An aspartate at the end of a β-strand, just before a proline-led loop, marked the site addressed on this DUF1344 domain-containing protein from Phyllobacteriaceae. The binder was a 120-residue nanobody, and both chains are numbered sequentially rather than by an antibody scheme. All structures and effects on binding were computed, and none was tested experimentally.

Target sequence: MKKTLATAAALLALVGSAYAATVAGKIEAIDPATKSITLDDGKIYQLPPEASLTHLKVGAKVNVTVDDKTGTVTSIAKGS

Starting nanobody: QVQLQESGGGLVQPGGSLRLSCAASGSISSINVMGWYRQTPGNQRELVATITSSGTANYADSLKGRFTISRENAENTVYLQMNSLKPEDTAIYYCKYFGAANVYRSDSYWGQGTQVTVSS

Co-folded model of the target and the binder:
Amino acid sequence: MKKTLATAAALLALVGSAYAATVAGKIEAIDPATKSITLDDGKIYQLPPEASLTHLKVGAKVNVTVDDKTGTVTSIAKGS
Amino acid sequence: QVQLQESGGGLVQPGGSLRLSCAASGSISSINVMGWYRQTPGNQRELVATITSSGTANYADSLKGRFTISRENAENTVYLQMNSLKPEDTAIYYCKYFGAANVYRSDSYWGQGTQVTVSS
């Protein structure tokens, strides 16, 4: 798996990407204890345990990508 | 289904203090967020503070230091302690509840609002 298994790994990566959803919203709460954020859409979103919350700020507009299968946030980007 | 009962609003002189309360009842999820928002005429509701069921508080930057949010989980009640009140704090204050949800389901509720008036 160190250098040459691109075909199987690429197919797994593409399948994973096909099940992502993007949500836009303003951050209303950040909870480091549960690794979660709450957006103004009324929903609480779970981040993975390794995610850093230090760059997030209440009131910021963000685009959040969520794994449809797990419901877990896979990325957060600044919104406009 | 969640019901929110707000109380504690009223008239206060500048420099004074008020404590708002919001009790949530009904189908309360173990993971939730409750918060306070305020609205002045002609403007959108703005965030004041939120607190999570784990006890983590978040504040709007402009209000940090004068207002404190707290909660009593056994009674699903949140409080907003407002100190050093100024005339610009005059608004209707609304409680909001966010229940646990996934991307496909929204589970949030608003209270009826309580008026806070700071006379100059």
């Amino acid at each position: 798996m160190k250098k040459t298994l691109a075909t199987a790994a690429a197919l797994l990566a593409l399948v994973g990407s096909a099940y992502a959803a993007t949500v836009a919203g303003k951050i209303e709460a950040i909870d480091p204890a549960t690794k979660s954020i709450t957006l103004d859409d009324g929903k609480i979103y779970q981040l993975p345990p390794e995610a850093s919350l230090t760059h997030l700020k209440v009131g910021a507009k963000v685009n959040v990508t969520v794994d449809d299968k797990t419901g877990t946030v896979t990325s957060i980007a600044k919104g406009s | 289904q969640v019901q929110l009962q707000e109380s504690g609003g009223g008239l206060v002189q500048p420099g004074g203090s008020l404590r708002l309360s919001c009790a949530a009842s009904g189908s309360i999820s173990s993971i939730n967020v409750m918060g306070w928002y305020r609205q002045t005429p002609g403007n959108q509701r703005e965030l004041v503070a939120t607190i999570t069921s784990s006890g983590t508080a978040n504040y709007a930057d402009s209000l940090k230091g004068r207002f404190t949010i707290s909660r009593e989980n056994a009674e699903n009640t949140v409080y907003l302690q407002m100190n050093s009140l100024k005339p610009e704090d005059t608004a209707i204050y609304y409680c909001k509840y966010f229940g646990a949800a996934n991307v496909y389901r929204s589970d949030s509720y608003w209270g009826q609002g309580t008026q806070v008036t700071v006379s100059s």

In the starting model, that aspartate, target Asp31, was hydrogen-bonded to Thr52, Ser54 and Thr56 of the binder's CDR2. Target Glu28 met framework Tyr37, while CDR1 and CDR3 lay against the strands carrying target Ala29, Thr38 and Gly42 to Ile44. Each candidate was made from the current lead, initially this design, and compared with it.

The first candidate, T50L+T52D in CDR2, scored far below the lead. Binder Thr50 had hydrogen-bonded to the backbone of target Glu28, and Thr52 to target Asp31; the variant could not be placed reliably. Leucine has no hydroxyl and aspartate would face a like charge, so either could have been responsible.

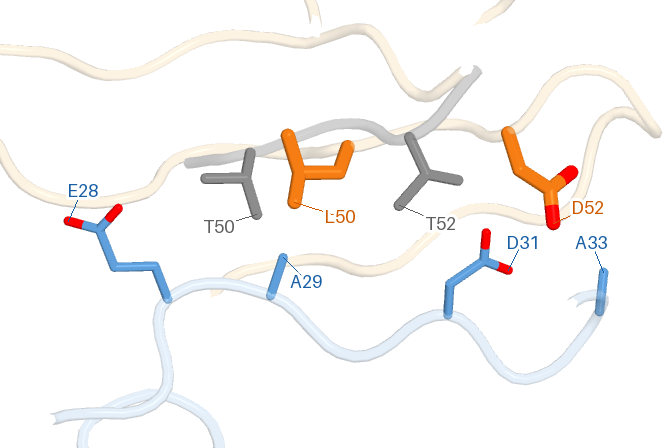
T50L+T52D near target Glu28, Ala29 and Asp31, with old side chains in gray, new ones in orange and target residues in blue. Dashes in these pictures mark polar contacts in a single prediction; only those that persist from model to model count as bonds in the text.

V33L in CDR1 brought a large predicted loss. The valine had rested on target Ala29 and Ile44, whereas leucine yielded no trustworthy complex. Since both are hydrophobic, the longer side chain probably did not fit the space.

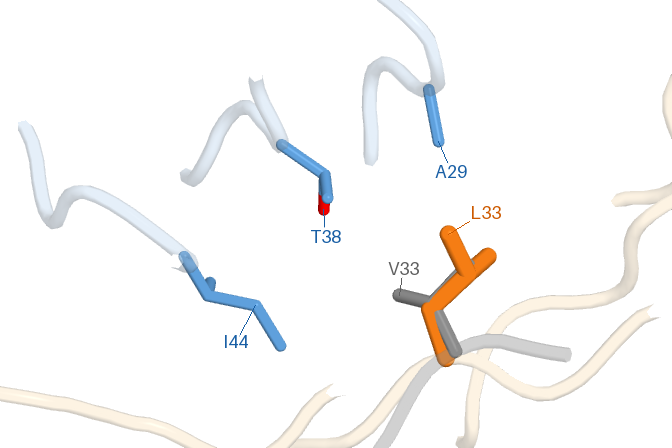
V33L beside target Ala29, Thr38 and Ile44.

N58V+S108I ranked far lower. In CDR2, Asn58 had lain against target Val58, and in CDR3, Ser108 against target Gly42. Both mutations replaced polar groups with branched hydrocarbon, but without a dependable model the loss could not be assigned to either.

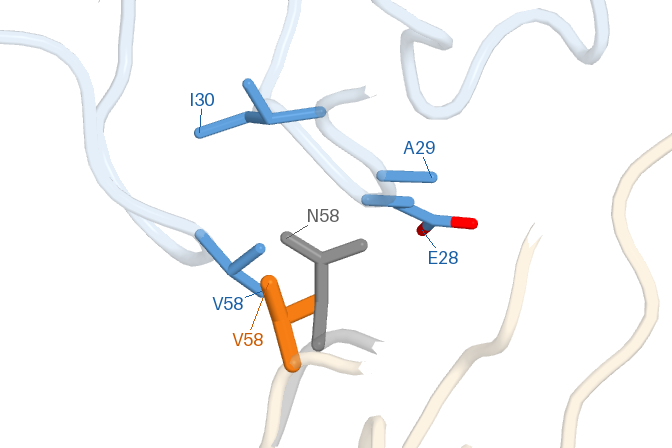
N58V near target Ala29, Ile30 and Val58.

N102Q in CDR3 scored about level with the lead and was not kept. Neither amide touched the target consistently, which may explain why the extra methylene mattered little.

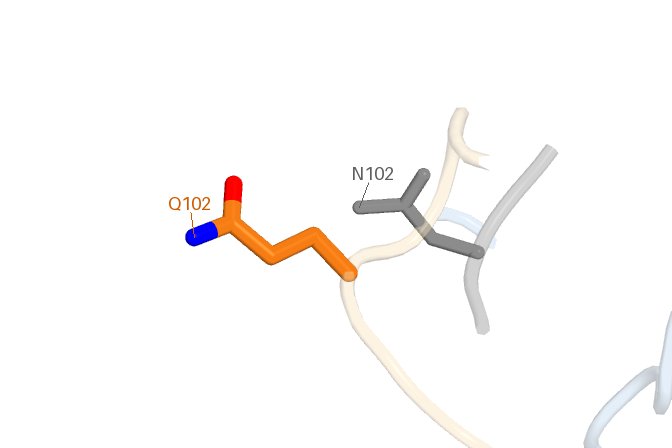
N102Q, with the old binder laid onto the new pose and no target residue close enough to draw.

T56Y+Y104E also left the ranking essentially unchanged and was set aside. In CDR2, Tyr56 exchanged the threonine's hydrogen bond to target Asp31 for packing on target Pro32 and Ala33. In CDR3, Glu104 grazed target Lys43, where the tyrosine had lacked a regular partner. The new packing may have offset the lost bond.

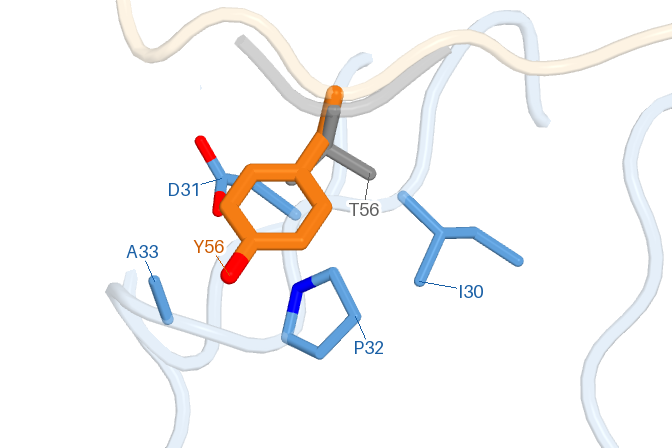
T56Y beside target Asp31, Pro32 and Ala33.

I31H+Y104K scored above the lead and replaced it. In CDR1, Ile31 had only brushed target Ile44; histidine also reached target Thr34 and Ser36, still lightly, and may have suited those hydroxyl-bearing neighbors better. Lys104, like the tyrosine, made no lasting contact. These small differences did not clearly explain the predicted gain.

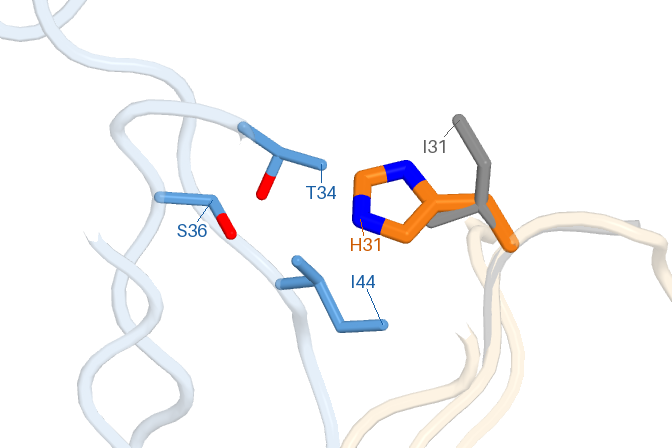
I31H near target Thr34, Ser36 and Ile44.

S54D in CDR2 was expected to hurt binding severely. A hydroxyl bonded to target Asp31 became a carboxylate close to it, and binder Thr52 lost its own bond to that residue. The backbone bond from binder Val103 to target Lys43 also disappeared. Charge repulsion was the likely cause, outweighing new packing by binder His31 and Ala101.

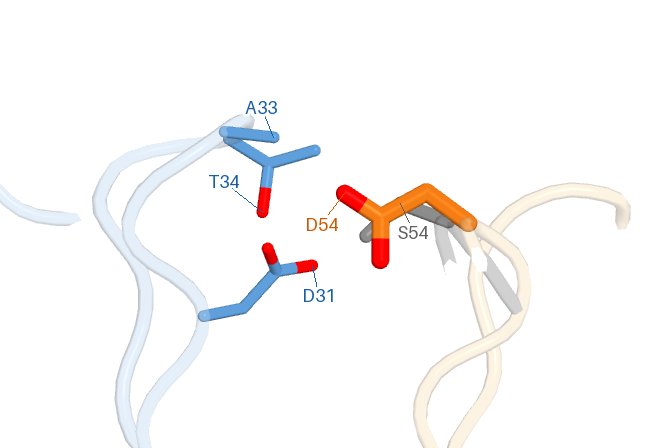
S54D beside target Asp31, Ala33 and Thr34.

With S54N+R105K, the design ranked lower. Asn54 preserved the hydrogen bond to target Asp31, and neither arginine nor lysine at CDR3 position 105 engaged the target steadily, but binder Val103 again lost its backbone bond to target Lys43. Keeping a hydrogen bond at position 54 was thus no guarantee, although the two mutations were not separated.

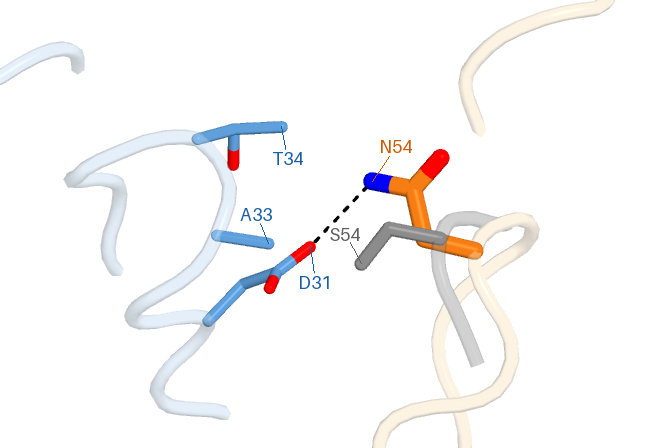
S54N beside target Asp31, Ala33 and Thr34.

F98Y+A101R in CDR3 gave a predicted gain and became the current lead. Tyr98 kept the phenylalanine's packing on target Thr38 and Gly42, extended it to Ile44, and hydrogen-bonded to Glu28. Position 101 had no stable partner before or after. Elsewhere, framework Leu47 met target Glu28 and binder Lys104 bonded to the backbone of target Asp68 and Lys69, while the Val103 backbone bond was lost. The benefit could have come from either mutation or from this wider adjustment.

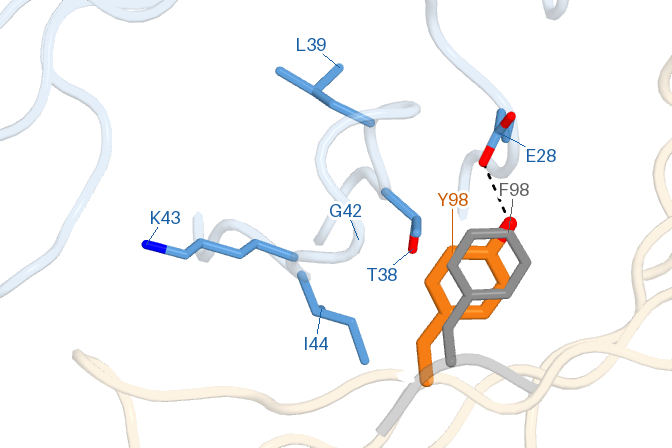
F98Y among target Glu28, Thr38, Gly42 and Ile44.

V33A+S108T scored below the new lead. Ala33 only skimmed target Thr38 and Ile44, where valine had packed on Ile44, and Thr108 traded contact with target Gly42 for a bond to the backbone of Asp41. Binder Lys96 gained a salt bridge to target Glu28, but Tyr98 and Val103 lost packing and Lys104 lost its bond to target Asp68. Taken with V33L, this suggested that valine was about the size the site accommodated, though Thr108 may have contributed.

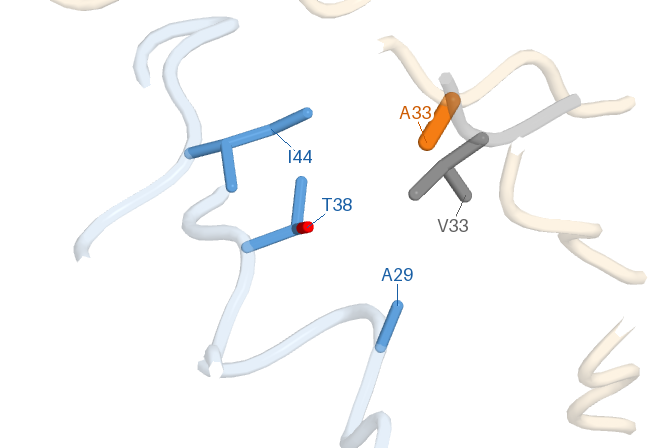
V33A near target Ala29, Thr38 and Ile44.

A large predicted loss followed G99D+V103I in CDR3. Position 99 still lay at the fringe of target Ile44 and position 103 still packed on target Gly71, though binder Lys104 lost its bond to the Asp68 backbone. The contacts hardly accounted for so large a drop; replacing a flexible glycine may have strained the loop.

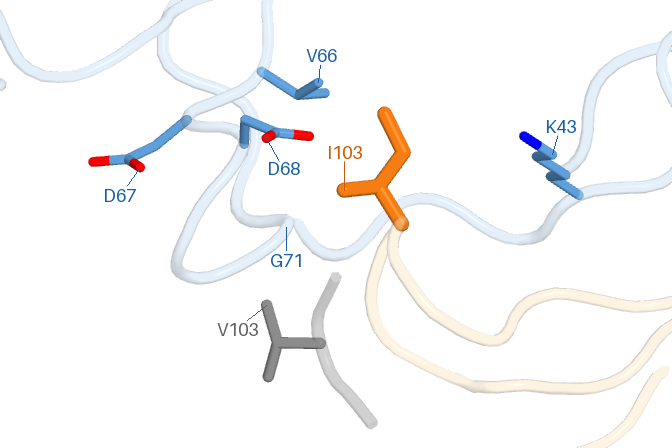
V103I near target Lys43, Asp68 and Gly71, with the old binder laid onto the new pose.

S54V+K96I fell far below the lead, and its placement on the target was uncertain. Valine could not reproduce the bond from Ser54 to target Asp31. Isoleucine removed a positive charge at the base of CDR3, where Lys96 had lain loosely by target Glu28, Asp40 and Gly42. Both changes plausibly left acidic groups with poorer partners.

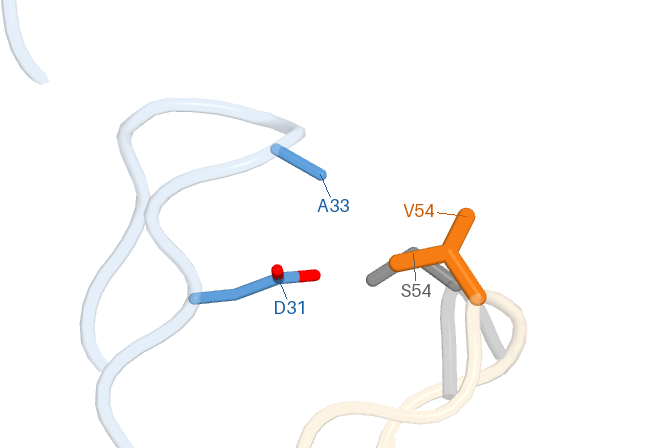
S54V near target Asp31 and Ala33, with the variant laid onto the earlier design's pose.

Y98I ranked higher and was carried forward. Isoleucine gave up the hydrogen bond to target Glu28 and the contact with Thr38 but kept the packing on Gly42 and Ile44. Binder Thr50 now packed on target Glu28, while Lys104 and Ser108 each lost some packing. The tyrosine's hydrogen bond was therefore dispensable, and a compact aliphatic group apparently fitted this patch better than the ring.

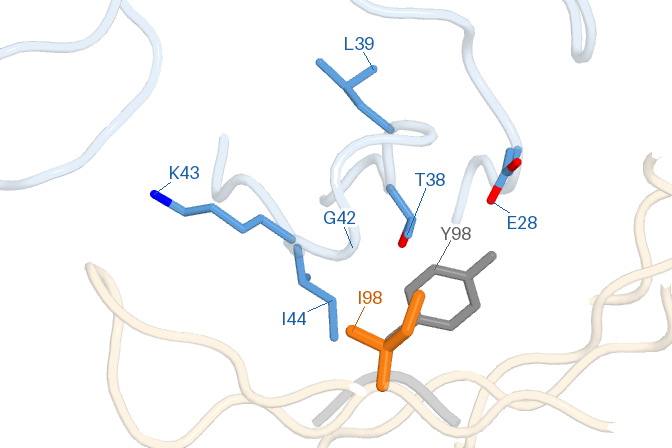
Y98I among target Glu28, Thr38, Gly42 and Ile44.

A100G in CDR3 was expected to hurt. Both residues made only marginal contact with target Ile44, and the variant even gained packing from binder Ile98 and Val103 on target Lys43, plus a backbone bond from Val103 to Ile44. The contacts did not explain the loss, but a second consecutive glycine may have made the loop costlier to order.

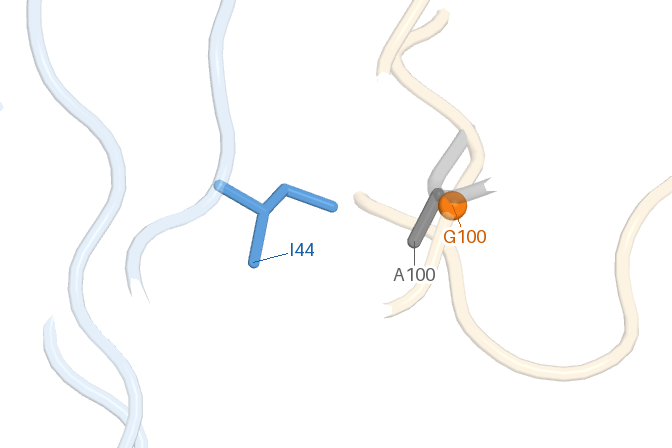
A100G beside target Ile44.

N58Y+S106W ranked far lower. In the lead, Asn58 packed on target Ala29 and Val58 and bonded to the Ile30 backbone, while CDR3 Ser106 packed on target Lys43 and bonded to the Ile44 backbone. The aromatic replacements roughly swapped sides, Tyr58 lying on target Gly42 and Lys43, and Trp106 on Ile30 and Pro32. Binder Thr56 also left target Asp31. This suggested a reoriented nanobody, perhaps because the original arrangement could not house the rings.

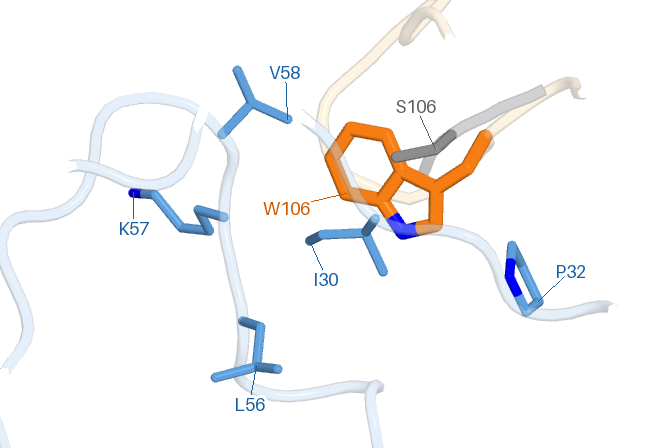
S106W near target Ile30, Pro32 and Val58, with the old binder laid onto the new pose.

T52R scored far below the lead. Thr52 had both packed on and hydrogen-bonded to target Asp31, whereas arginine produced no credible binding pose. Its charge was complementary, so its length, or the missing hydroxyl, was the likelier difficulty.

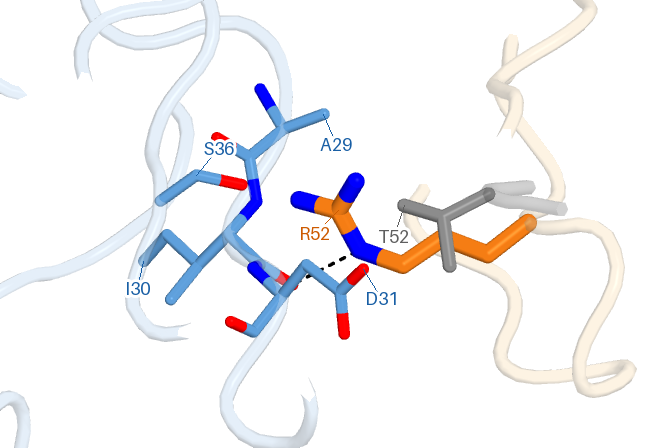
T52R near target Ala29, Ile30, Asp31 and Ser36.

The best design overall was therefore the lead established by Y98I. It differed from the start by I31H+F98I+A101R+Y104K, ranked far above it and had a confidently modeled interface.

Final nanobody: QVQLQESGGGLVQPGGSLRLSCAASGSISSHNVMGWYRQTPGNQRELVATITSSGTANYADSLKGRFTISRENAENTVYLQMNSLKPEDTAIYYCKYIGARNVKRSDSYWGQGTQVTVSS

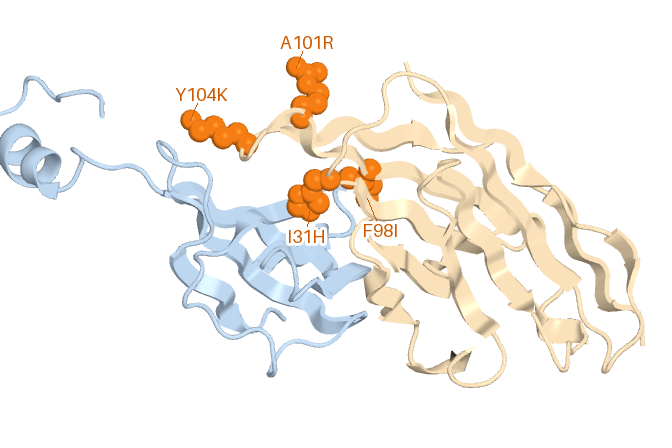
The whole final complex, with the target in pale blue, the binder in pale orange and side chains that differ from the start as orange spheres.

Taken together, the predictions favored small hydroxyl side chains around target Asp31, especially binder Thr52 and Ser54, with Thr56 apparently more tolerant of change. Target Glu28 was held by Tyr37, Leu47 and Thr50, of which only the last was varied. Binder Asn58 and Ser106 offered compact polar groups to the target's backbone. Around target Gly42 and Ile44, modest branched hydrophobes were preferred: valine at binder position 33 and isoleucine at 98. His31 packed on target Thr34 and Ile44, and Val103 and Lys104 reached the Asp68 to Gly71 loop, although the individual contributions of these residues, and of Arg101, remained unresolved.

The predictions argued against negative charge beside target Asp31, a longer side chain at binder position 33 or 52, and glycine at 100. Less certainly, because the mutations came in pairs, they disfavored aspartate at 99 and hydrophobic replacements for the polar residues at 50, 54, 58, 96, 106 and 108. Close fit appeared to matter more on this target than added bulk or extra contacts.